# Minibinder swaps against an Acetivibrio clariflavus Immunity protein 30 domain-containing protein

Target: MDVNTYIKDLQKNKLLRTQEECEAFDNALEKLLNYQSKEILEDLFLVFDDSAKEEEVMFGLIHFLEDYEMNTYLNGLAKSLPKMLQNAKEWVLILNKRILNSEQYRNAYAEIIKVMEEQYKKLIINLMNEIKLDNPKKFESLVNDFISKIG

Starting binder: MSIDELIDKYMSEENKREFKELAKRLIERFKRGEITIEAVAEGARPFLKRVGIDVENMPPPQLFQFVLRILRRLTGKAYLKKKILENTPPPQ

Predicted structure:
């Protein structure tokens, strides 16, 4: 079995413009279910693309990644953020909003970010402030709490 | 096996109709915030097993997405938007 083949299938089909691309994308995720290793996390995070047409199909990648153990997922996300922001900022914002909606995930994420290098802290604080300003009714208190914990 | 081949092999016209009714009901409840991703998946698992599709060991988030995949193929339309998903937590 060749994990790299299925990762390449995701990358090749990530724009999700046709039924064929969507089927290939879904099939690759299905095949990867038995191989959810830490080593492929960055490759998976980099599949997100703001140009993807069939957004519902891309949710499969969200669910795949969130099926990882929580700390593994959160570390992988945090480390991948600089590269993801080049082409997938909307998806980055979605993933961070979902984290904010879970007290358990929010607290674990803060503990991870707290001990990371300053460039990552700055990146995440900027993203969280964007989330707060865009929808303060929903996220202001959650973002303020998160930022206070990063220390 | 493609999703079309799987539907053709395992789902009669009656099963397709019943699945669409079940899946739409579960997805609408999810969209309203009444049930979780896990509840949608577990609500659909018995039906899919009964028609012969091997989902016994599929994790709930993947089963949730599989339900959407079948429903989209049967109806020709998507059911969830980014705005719905960004307002829900990761599974747990």
């Amino acid at each position: 079995m060749d994990v790299n083949t299925y990762i390449k299938d995701l990358q090749k089909n990530k724009l999700l413009r046709t039924q064929e691309e969507c089927e290939a994308f879904d099939n690759a995720l299905e095949k990867l279910l038995n191989y959810q290793s830490k080593e492929i996390l960055e490759d998976l995070f980099l599949v997100f693309d703001d140009s993807a047409k069939e957004e519902e199909v891309m949710f499969g990648l969200i669910h795949f990644l969130e099926d990882y153990e929580m700390n593994t997922y959160l570390n992988g996300l945090a480390k991948s953020l600089p590269k993801m922001l080049q082409n997938a900022k909307e998806w980055v914002l979605i993933l961070n909003k979902r984290i904010l909606n879970s007290e358990q995930y929010r607290n674990a994420y803060a503990e991870i970010i707290k001990v990371m290098e300053e460039q990552y802290k700055k990146l995440i604080i900027n993203l969280m402030n964007e989330i707060k300003l865009d929808n303060p009714k929903k996220f202001e208190s959650l973002v303020n709490d998160f930022i206070s914990k990063i220390g | 096996m493609s999703i079309d081949e799987l539907i053709d092999k395992y789902m009669s016209e009656e099963n397709k109709r019943e699945f669409k009714e079940l899946a739409k009901r579960l997805i609408e409840r999810f969209k309203r915030g009444e049930i979780t991703i896990e509840a949608v998946a577990e609500g659909a698992r018995p039906f899919l097993k009964r028609v012969g599709i091997d989902v016994e060991n599929m994790p709930p988030p993947q089963l949730f997405q599989f339900v959407l995949r079948i429903l989209r193929r049967l109806t020709g339309k998507a059911y969830l938007k980014k705005k719905i998903l960004e307002n829900t937590p990761p599974p747990q």

All structures here, and all judgments of whether a swap helps, harms or preserves binding, are computed rather than measured.

## Mutant 1: P89→V

Binder P89, in the tail loop, rests against target N101 and S102, and its backbone hydrogen-bonds to R98. What's the verdict on P89→V?

Prediction: Neutral, with binding about unchanged. Valine keeps these contacts while nearby hydrogen bonds rearrange, so proline's ring seems dispensable. The starting design remains the running best.

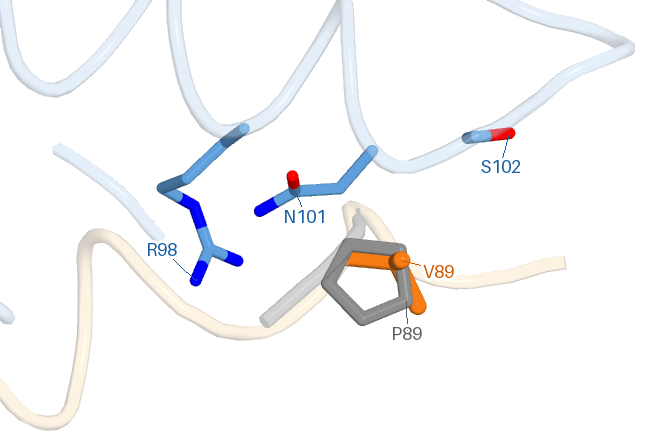
P89→V beside target R98, N101 and S102, with the old side chain gray, the new one orange and target residues blue. Dashes in these pictures mark polar contacts in a single prediction; the description keeps to bonds found in a majority of the models.

## Mutant 2: T88→V

Binder T88, in the same loop, hydrogen-bonds to target R98 through both backbone and side chain. Can I order T88→V without worrying about losing binding?

Prediction: Yes, binding should improve, and this becomes the running best. Valine replaces the hydroxyl with a methyl and keeps only the backbone bond. Elsewhere, binder K82 gains a salt bridge to target E55 and binder R72 reaches target V57. The hydroxyl seems unnecessary, and the gain may come from the interface resettling.

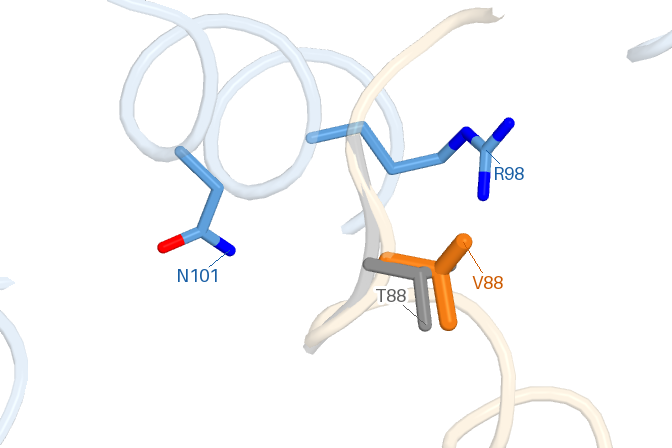
T88→V with target R98 and N101.

## Mutant 3: A78→S

Binder A78, in the loop between helices 4 and 5, sits against target E56. If I introduce A78→S, does binding go down?

Prediction: No, it holds steady. Serine keeps that contact and adds a hydrogen bond to target E54, perhaps only replacing one with water. The swap is not kept.

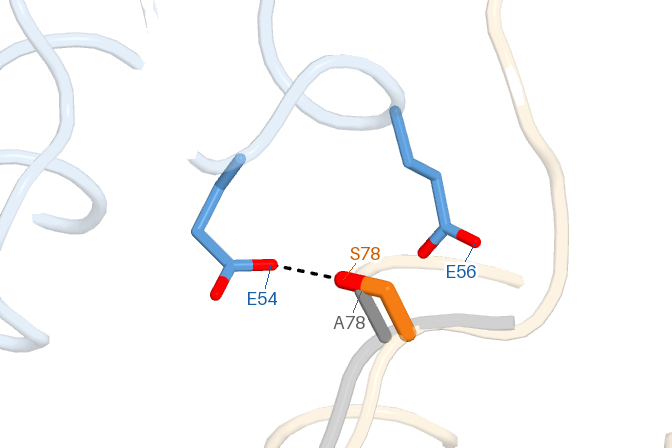
A78→S with target E54 and E56.

## Mutant 4: R72→K

Binder R72, on helix 4, forms salt bridges with target D26 and E56 and touches V57. Would one anticipate R72→K to bind less well than the running best?

Prediction: Yes, far weaker binding is anticipated, and no reliable bound arrangement emerges. Lysine keeps the charge, but spanning both carboxylates probably takes arginine's longer reach and broad guanidinium group. R72 stays.

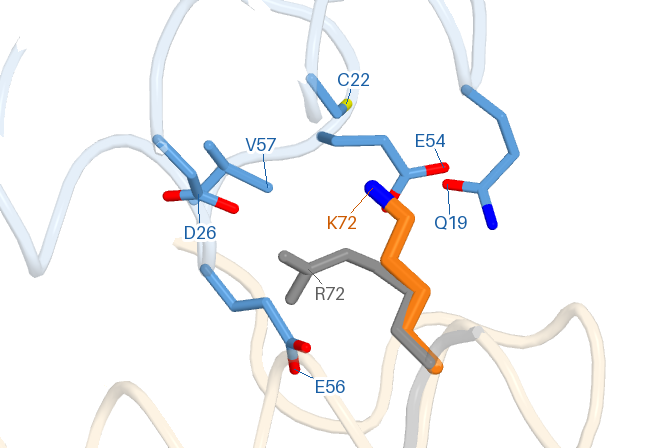
R72→K, overlaid on the earlier design's pose, with target D26, E56 and V57.

## Mutant 5: K81→S/I84→E

Binder K81, in the loop before helix 5, grazes target E55 and F59, while I84, on that helix, lies against F59. Does K81→S/I84→E improve binding?

Prediction: No, a large regression. S81 only brushes F59, E84 makes no lasting contact, and binder R69 and R72 lose their bridges to target E30 and D26, respectively. Replacing a hydrophobic neighbour of F59 with an acid may be costly, but the swaps cannot be separated. Neither is kept.

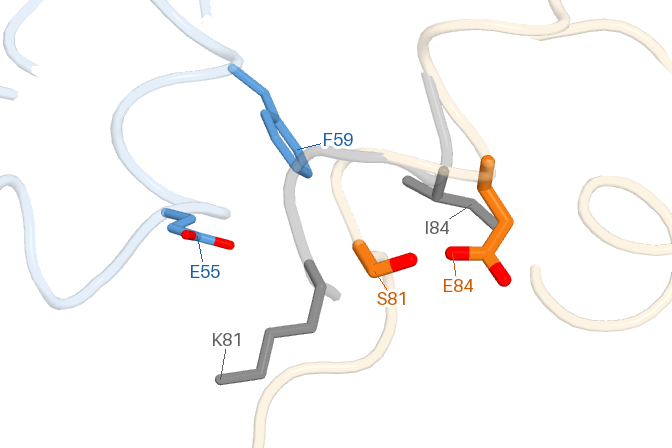
K81→S/I84→E with target E55 and F59.

## Mutant 6: K82→Q/L85→F

On helix 5, binder K82 bridges target E55 and E90 and lies along W91 and I94. Binder L85 touches target F59, with a backbone hydrogen bond to R98. Does K82→Q/L85→F favour binding or disfavour it?

Prediction: Strongly disfavours it. Neutral glutamine keeps the nonpolar contacts but loses the salt bridges, while phenylalanine gains no new partner. Lost charge pairing is a plausible cause, though the added bulk could also matter. Both swaps are dropped.

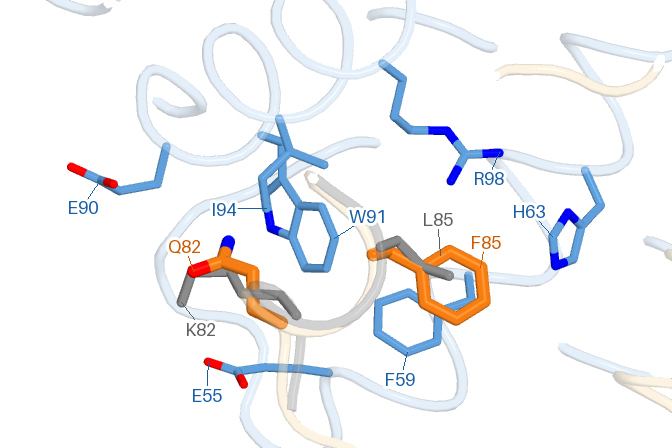
K82→Q/L85→F with target E55, F59, E90, W91, I94 and R98.

## Mutant 7: L80→K

Binder L80, in the loop before helix 5, nestles against target F59, and its backbone hydrogen-bonds to E56. What's the verdict on L80→K?

Prediction: Very unfavourable, with no dependable complex modelled. Despite the acids nearby, this side chain faces an aromatic ring, where burying a charge is probably expensive. L80 stays.

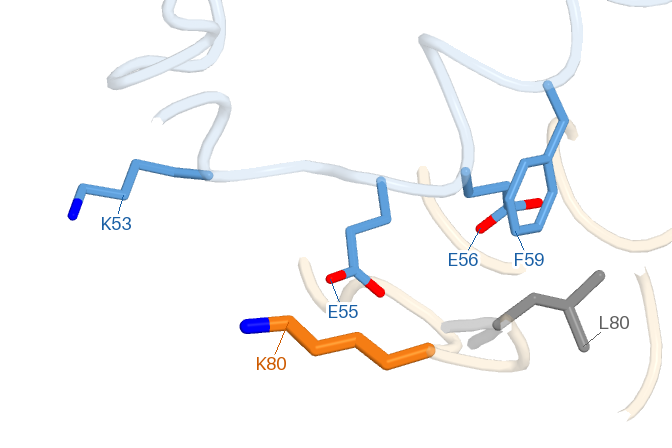
L80→K with target E55, E56 and F59.

## Mutant 8: R69→I/P90→L

Binder R69, on helix 4, pairs with target E23, D26 and E30. Binder P90, in the tail, touches target E66, R98 and Y105. Can I order R69→I/P90→L without worrying about losing binding?

Prediction: No, binding likely drops. Isoleucine touches D26 but forms no salt bridges, and leucine adds target I99 to proline's contacts. Binder R73 picks up target E23, apparently without compensating. The lost charge is the likelier cause, though it is not isolated. Neither swap is kept.

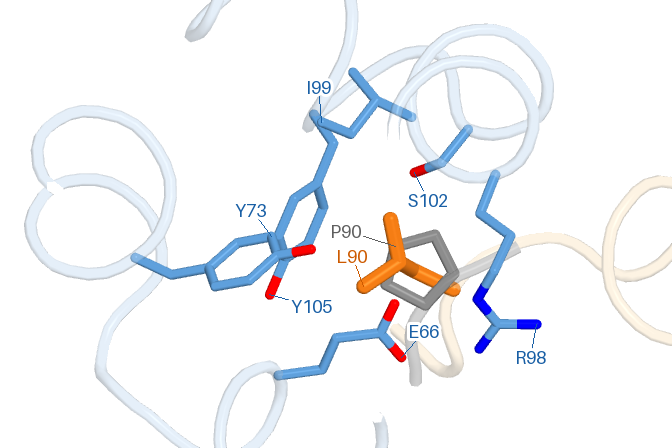
P90→L with target E66, R98, I99 and Y105.

## Mutant 9: P61→N

Binder P61, early in helix 4, leans on target H63. If I introduce P61→N, does binding go down?

Prediction: Yes, it drops. Asparagine still touches H63, but more distant contacts slip, including binder I84 against target F59. Proline's rigidity may help position the helix, so P61 stays.

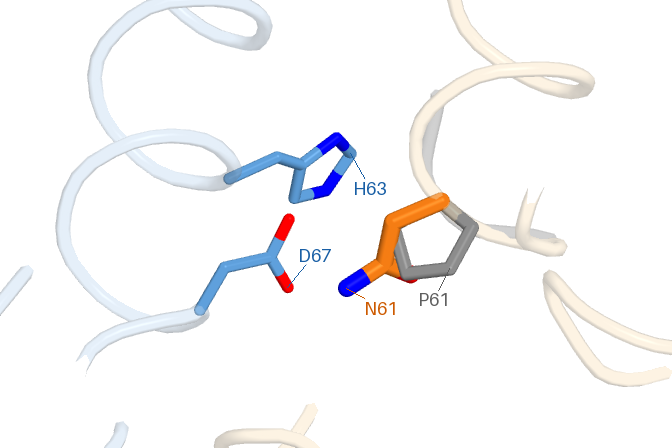
P61→N with target H63 and D67.

## Mutant 10: R73→A/L85→H

Binder R73, on helix 4, only skims target Q19. Binder L85 meets target F59 with its side chain and R98 with its backbone. Would one anticipate R73→A/L85→H to bind less well?

Prediction: Yes, much weaker binding is anticipated. Alanine makes no lasting contact, while histidine adds contact with target I62 and side-chain hydrogen bonds to H63 and R98. Those bonds may not repay burying a polar ring beside F59, though losing R73's charge could contribute. Both swaps are dropped.

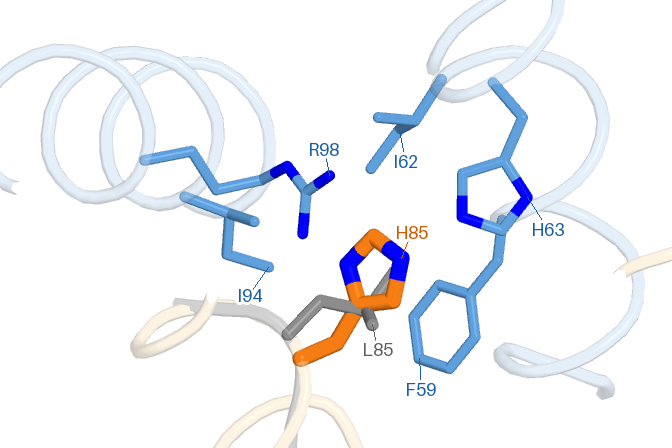
L85→H with target F59, I62, H63 and R98.

## Mutant 11: K82→R/N87→Q

On helix 5, binder K82 pairs with target E55 and E90, and binder N87 hydrogen-bonds to target K138. Does K82→R/N87→Q improve binding?

Prediction: No, a regression. Arginine keeps the E55 salt bridge but loses E90 and the backbone bond to E55. Glutamine merely brushes target N101 and K138. Either longer side chain may spoil the geometry despite its similar chemistry. Neither is kept.

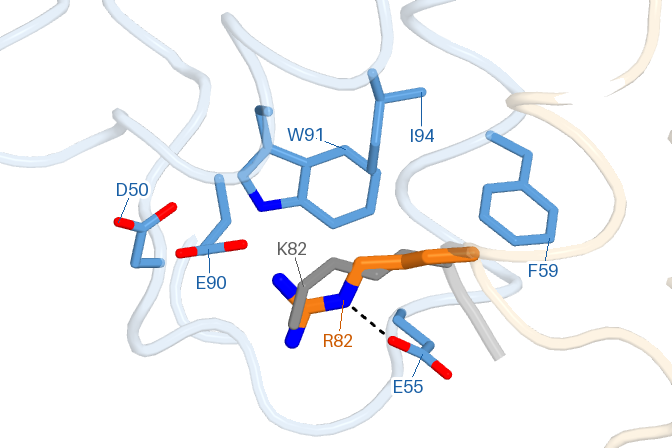
K82→R with target E55, E90, W91 and I94.

## Mutant 12: R73→K

Binder R73 has only glancing contact with target Q19. Does R73→K favour binding or disfavour it?

Prediction: Neither, it seems. Lysine grazes target E23 instead. Unlike neighbouring R72, this arginine holds no salt bridge in the running best, which probably explains the tolerance. The swap is not kept.

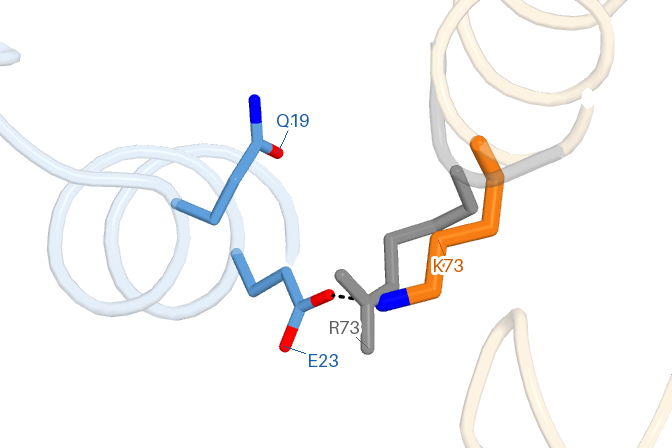
R73→K with target Q19 and E23.

## Mutant 13: E38→D/K82→L

Binder E38, on helix 3, has no lasting target contact, while K82 links target E55 and E90 beside W91 and I94. What's the verdict on E38→D/K82→L?

Prediction: Unfavourable, with much weaker binding. D38 also stays clear of the target. Leucine keeps the nonpolar contacts but forms no salt bridges. Each K82 replacement has lost E90 and fared worse, suggesting that pairing matters, although each came with another swap. The running best stands.

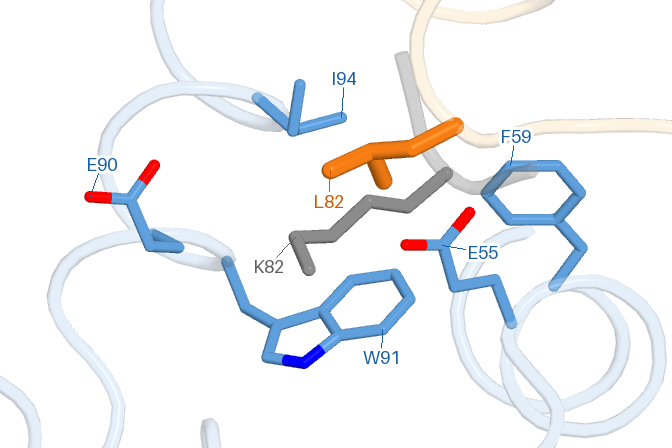
K82→L with target E55, E90, W91 and I94.

## Mutant 14: Q62→E/L85→M

Binder Q62, on helix 4, brushes target D67, and binder L85 sits against target F59. Can I order Q62→E/L85→M without worrying about losing binding?

Prediction: No, binding likely drops sharply. Methionine keeps leucine's contacts. Glutamate touches target L33 but approaches the like-charged E30, and binder R69 and R72 lose their bridges to target E30 and D26, respectively. Repulsion may be responsible, though a poorer fit at 85 is also possible. Both swaps are dropped.

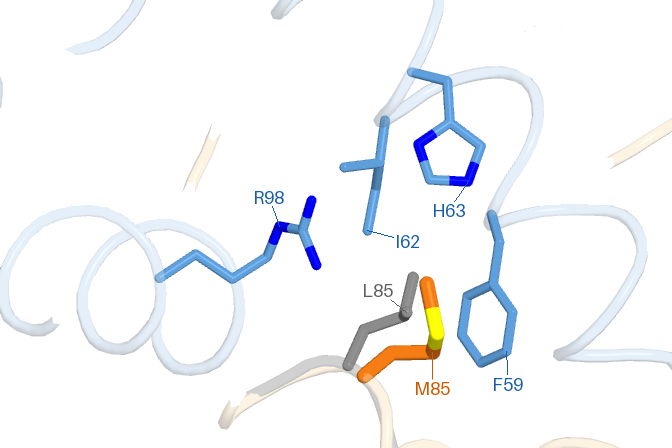
L85→M with target F59, I62, H63 and R98.

## Mutant 15: Q62→R/Y79→F

Binder Q62 makes slight contact with target D67. Binder Y79, in the loop after helix 4, hydrogen-bonds to target E56 through its backbone. If I introduce Q62→R/Y79→F, does binding go down?

Prediction: No, it goes up, and this becomes the running best. Arginine lies against target L33, and phenylalanine keeps the backbone bond, which needs no hydroxyl. Positive charge may suit this acidic neighbourhood, but no new salt bridge appears, and neither swap can be credited alone.

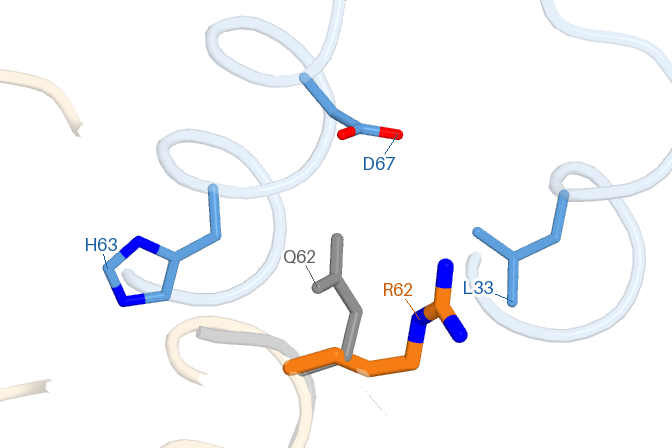
Q62→R with target L33, H63 and D67.

## Mutant 16: L80→Y

Binder L80 lies against target F59 while its backbone holds E56. Would one anticipate L80→Y to bind less well than the running best?

Prediction: Yes, far weaker binding is anticipated, with no trustworthy docked structure. Tyrosine is probably too bulky or too polar at its tip. Together with the lysine result, this suggests a snug, nonpolar site. L80 stays.

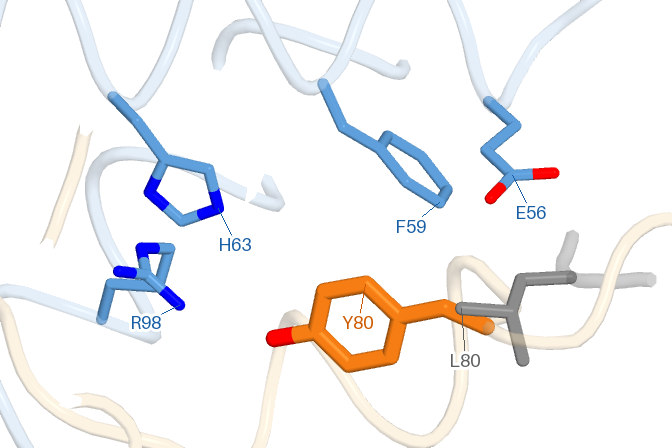
L80→Y with target E56, F59, H63 and R98.

## Mutant 17: R45→K/A78→S

Binder R45, on helix 3, has no lasting target contact, and A78 now touches both E54 and E56 of the target. Does R45→K/A78→S improve binding?

Prediction: No, binding is neither better nor worse. K45 remains off the interface, and serine again hydrogen-bonds to E54 without evident benefit. Neither swap is kept.

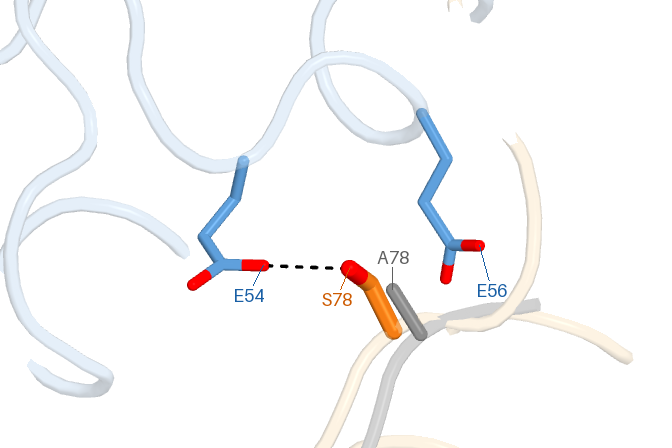
A78→S with target E54 and E56.

## Mutant 18: F64→I/A78→L

Binder F64, on helix 4, grazes target H63, while A78 sits against target E54 and E56. Does F64→I/A78→L favour binding or disfavour it?

Prediction: Strongly disfavours it. Isoleucine still grazes H63, and leucine touches E56 but not E54. Binder Q65 loses its contact with target F59 and its hydrogen bond to the E56 backbone. Leucine may crowd the loop, or removing phenylalanine may disturb the binder's own packing. Both swaps are dropped.

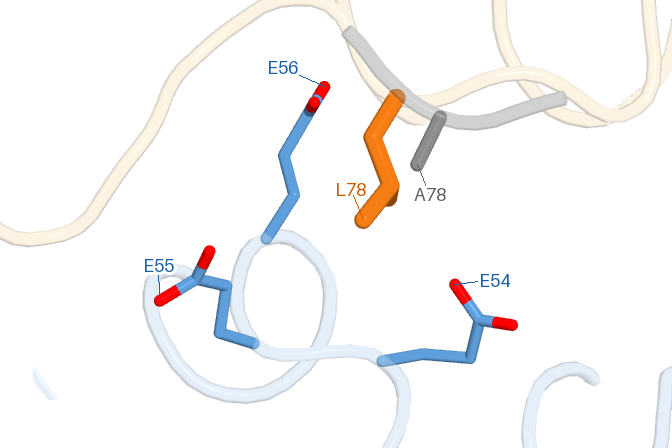
A78→L with target E54, E55 and E56.

## What this target wants

The best design overall is mutant 15, carrying Q62→R/Y79→F/T88→V. It has a confidently modelled interface and is predicted to bind far better than the start.

Final binder: MSIDELIDKYMSEENKREFKELAKRLIERFKRGEITIEAVAEGARPFLKRVGIDVENMPPPRLFQFVLRILRRLTGKAFLKKKILENVPPPQ

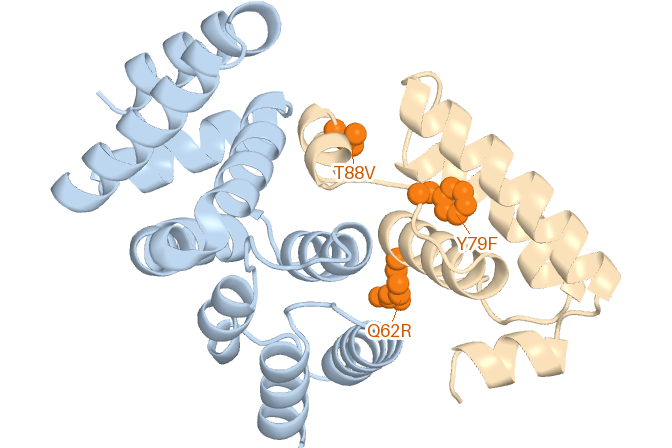
The whole final complex, with the target pale blue, the binder pale orange and side chains that differ from the start as orange spheres.

The predictions favour positive side chains placed precisely against the target's acids: binder R72 between D26 and E56, R69 against E23, D26 and E30, and K82 between E55 and E90. Around target F59, they favour aliphatic residues, namely binder L80, I84 and L85, with Q65 alongside bonding to the target's E56 backbone. They also favour P61, V88 and the R62/F79 pair. The evidence is clearest for P61, R72, L80 and V88, where single swaps isolate the effect.

Binder positions 73 and 89 tolerate lysine and valine, respectively, and 78 accepts alanine or serine. The predictions argue against exchanging arginine and lysine within salt bridges, putting charged, polar or bulky groups beside target F59, or placing an acid near target E30. Extra hydrogen bonds alone do not reliably improve predicted binding.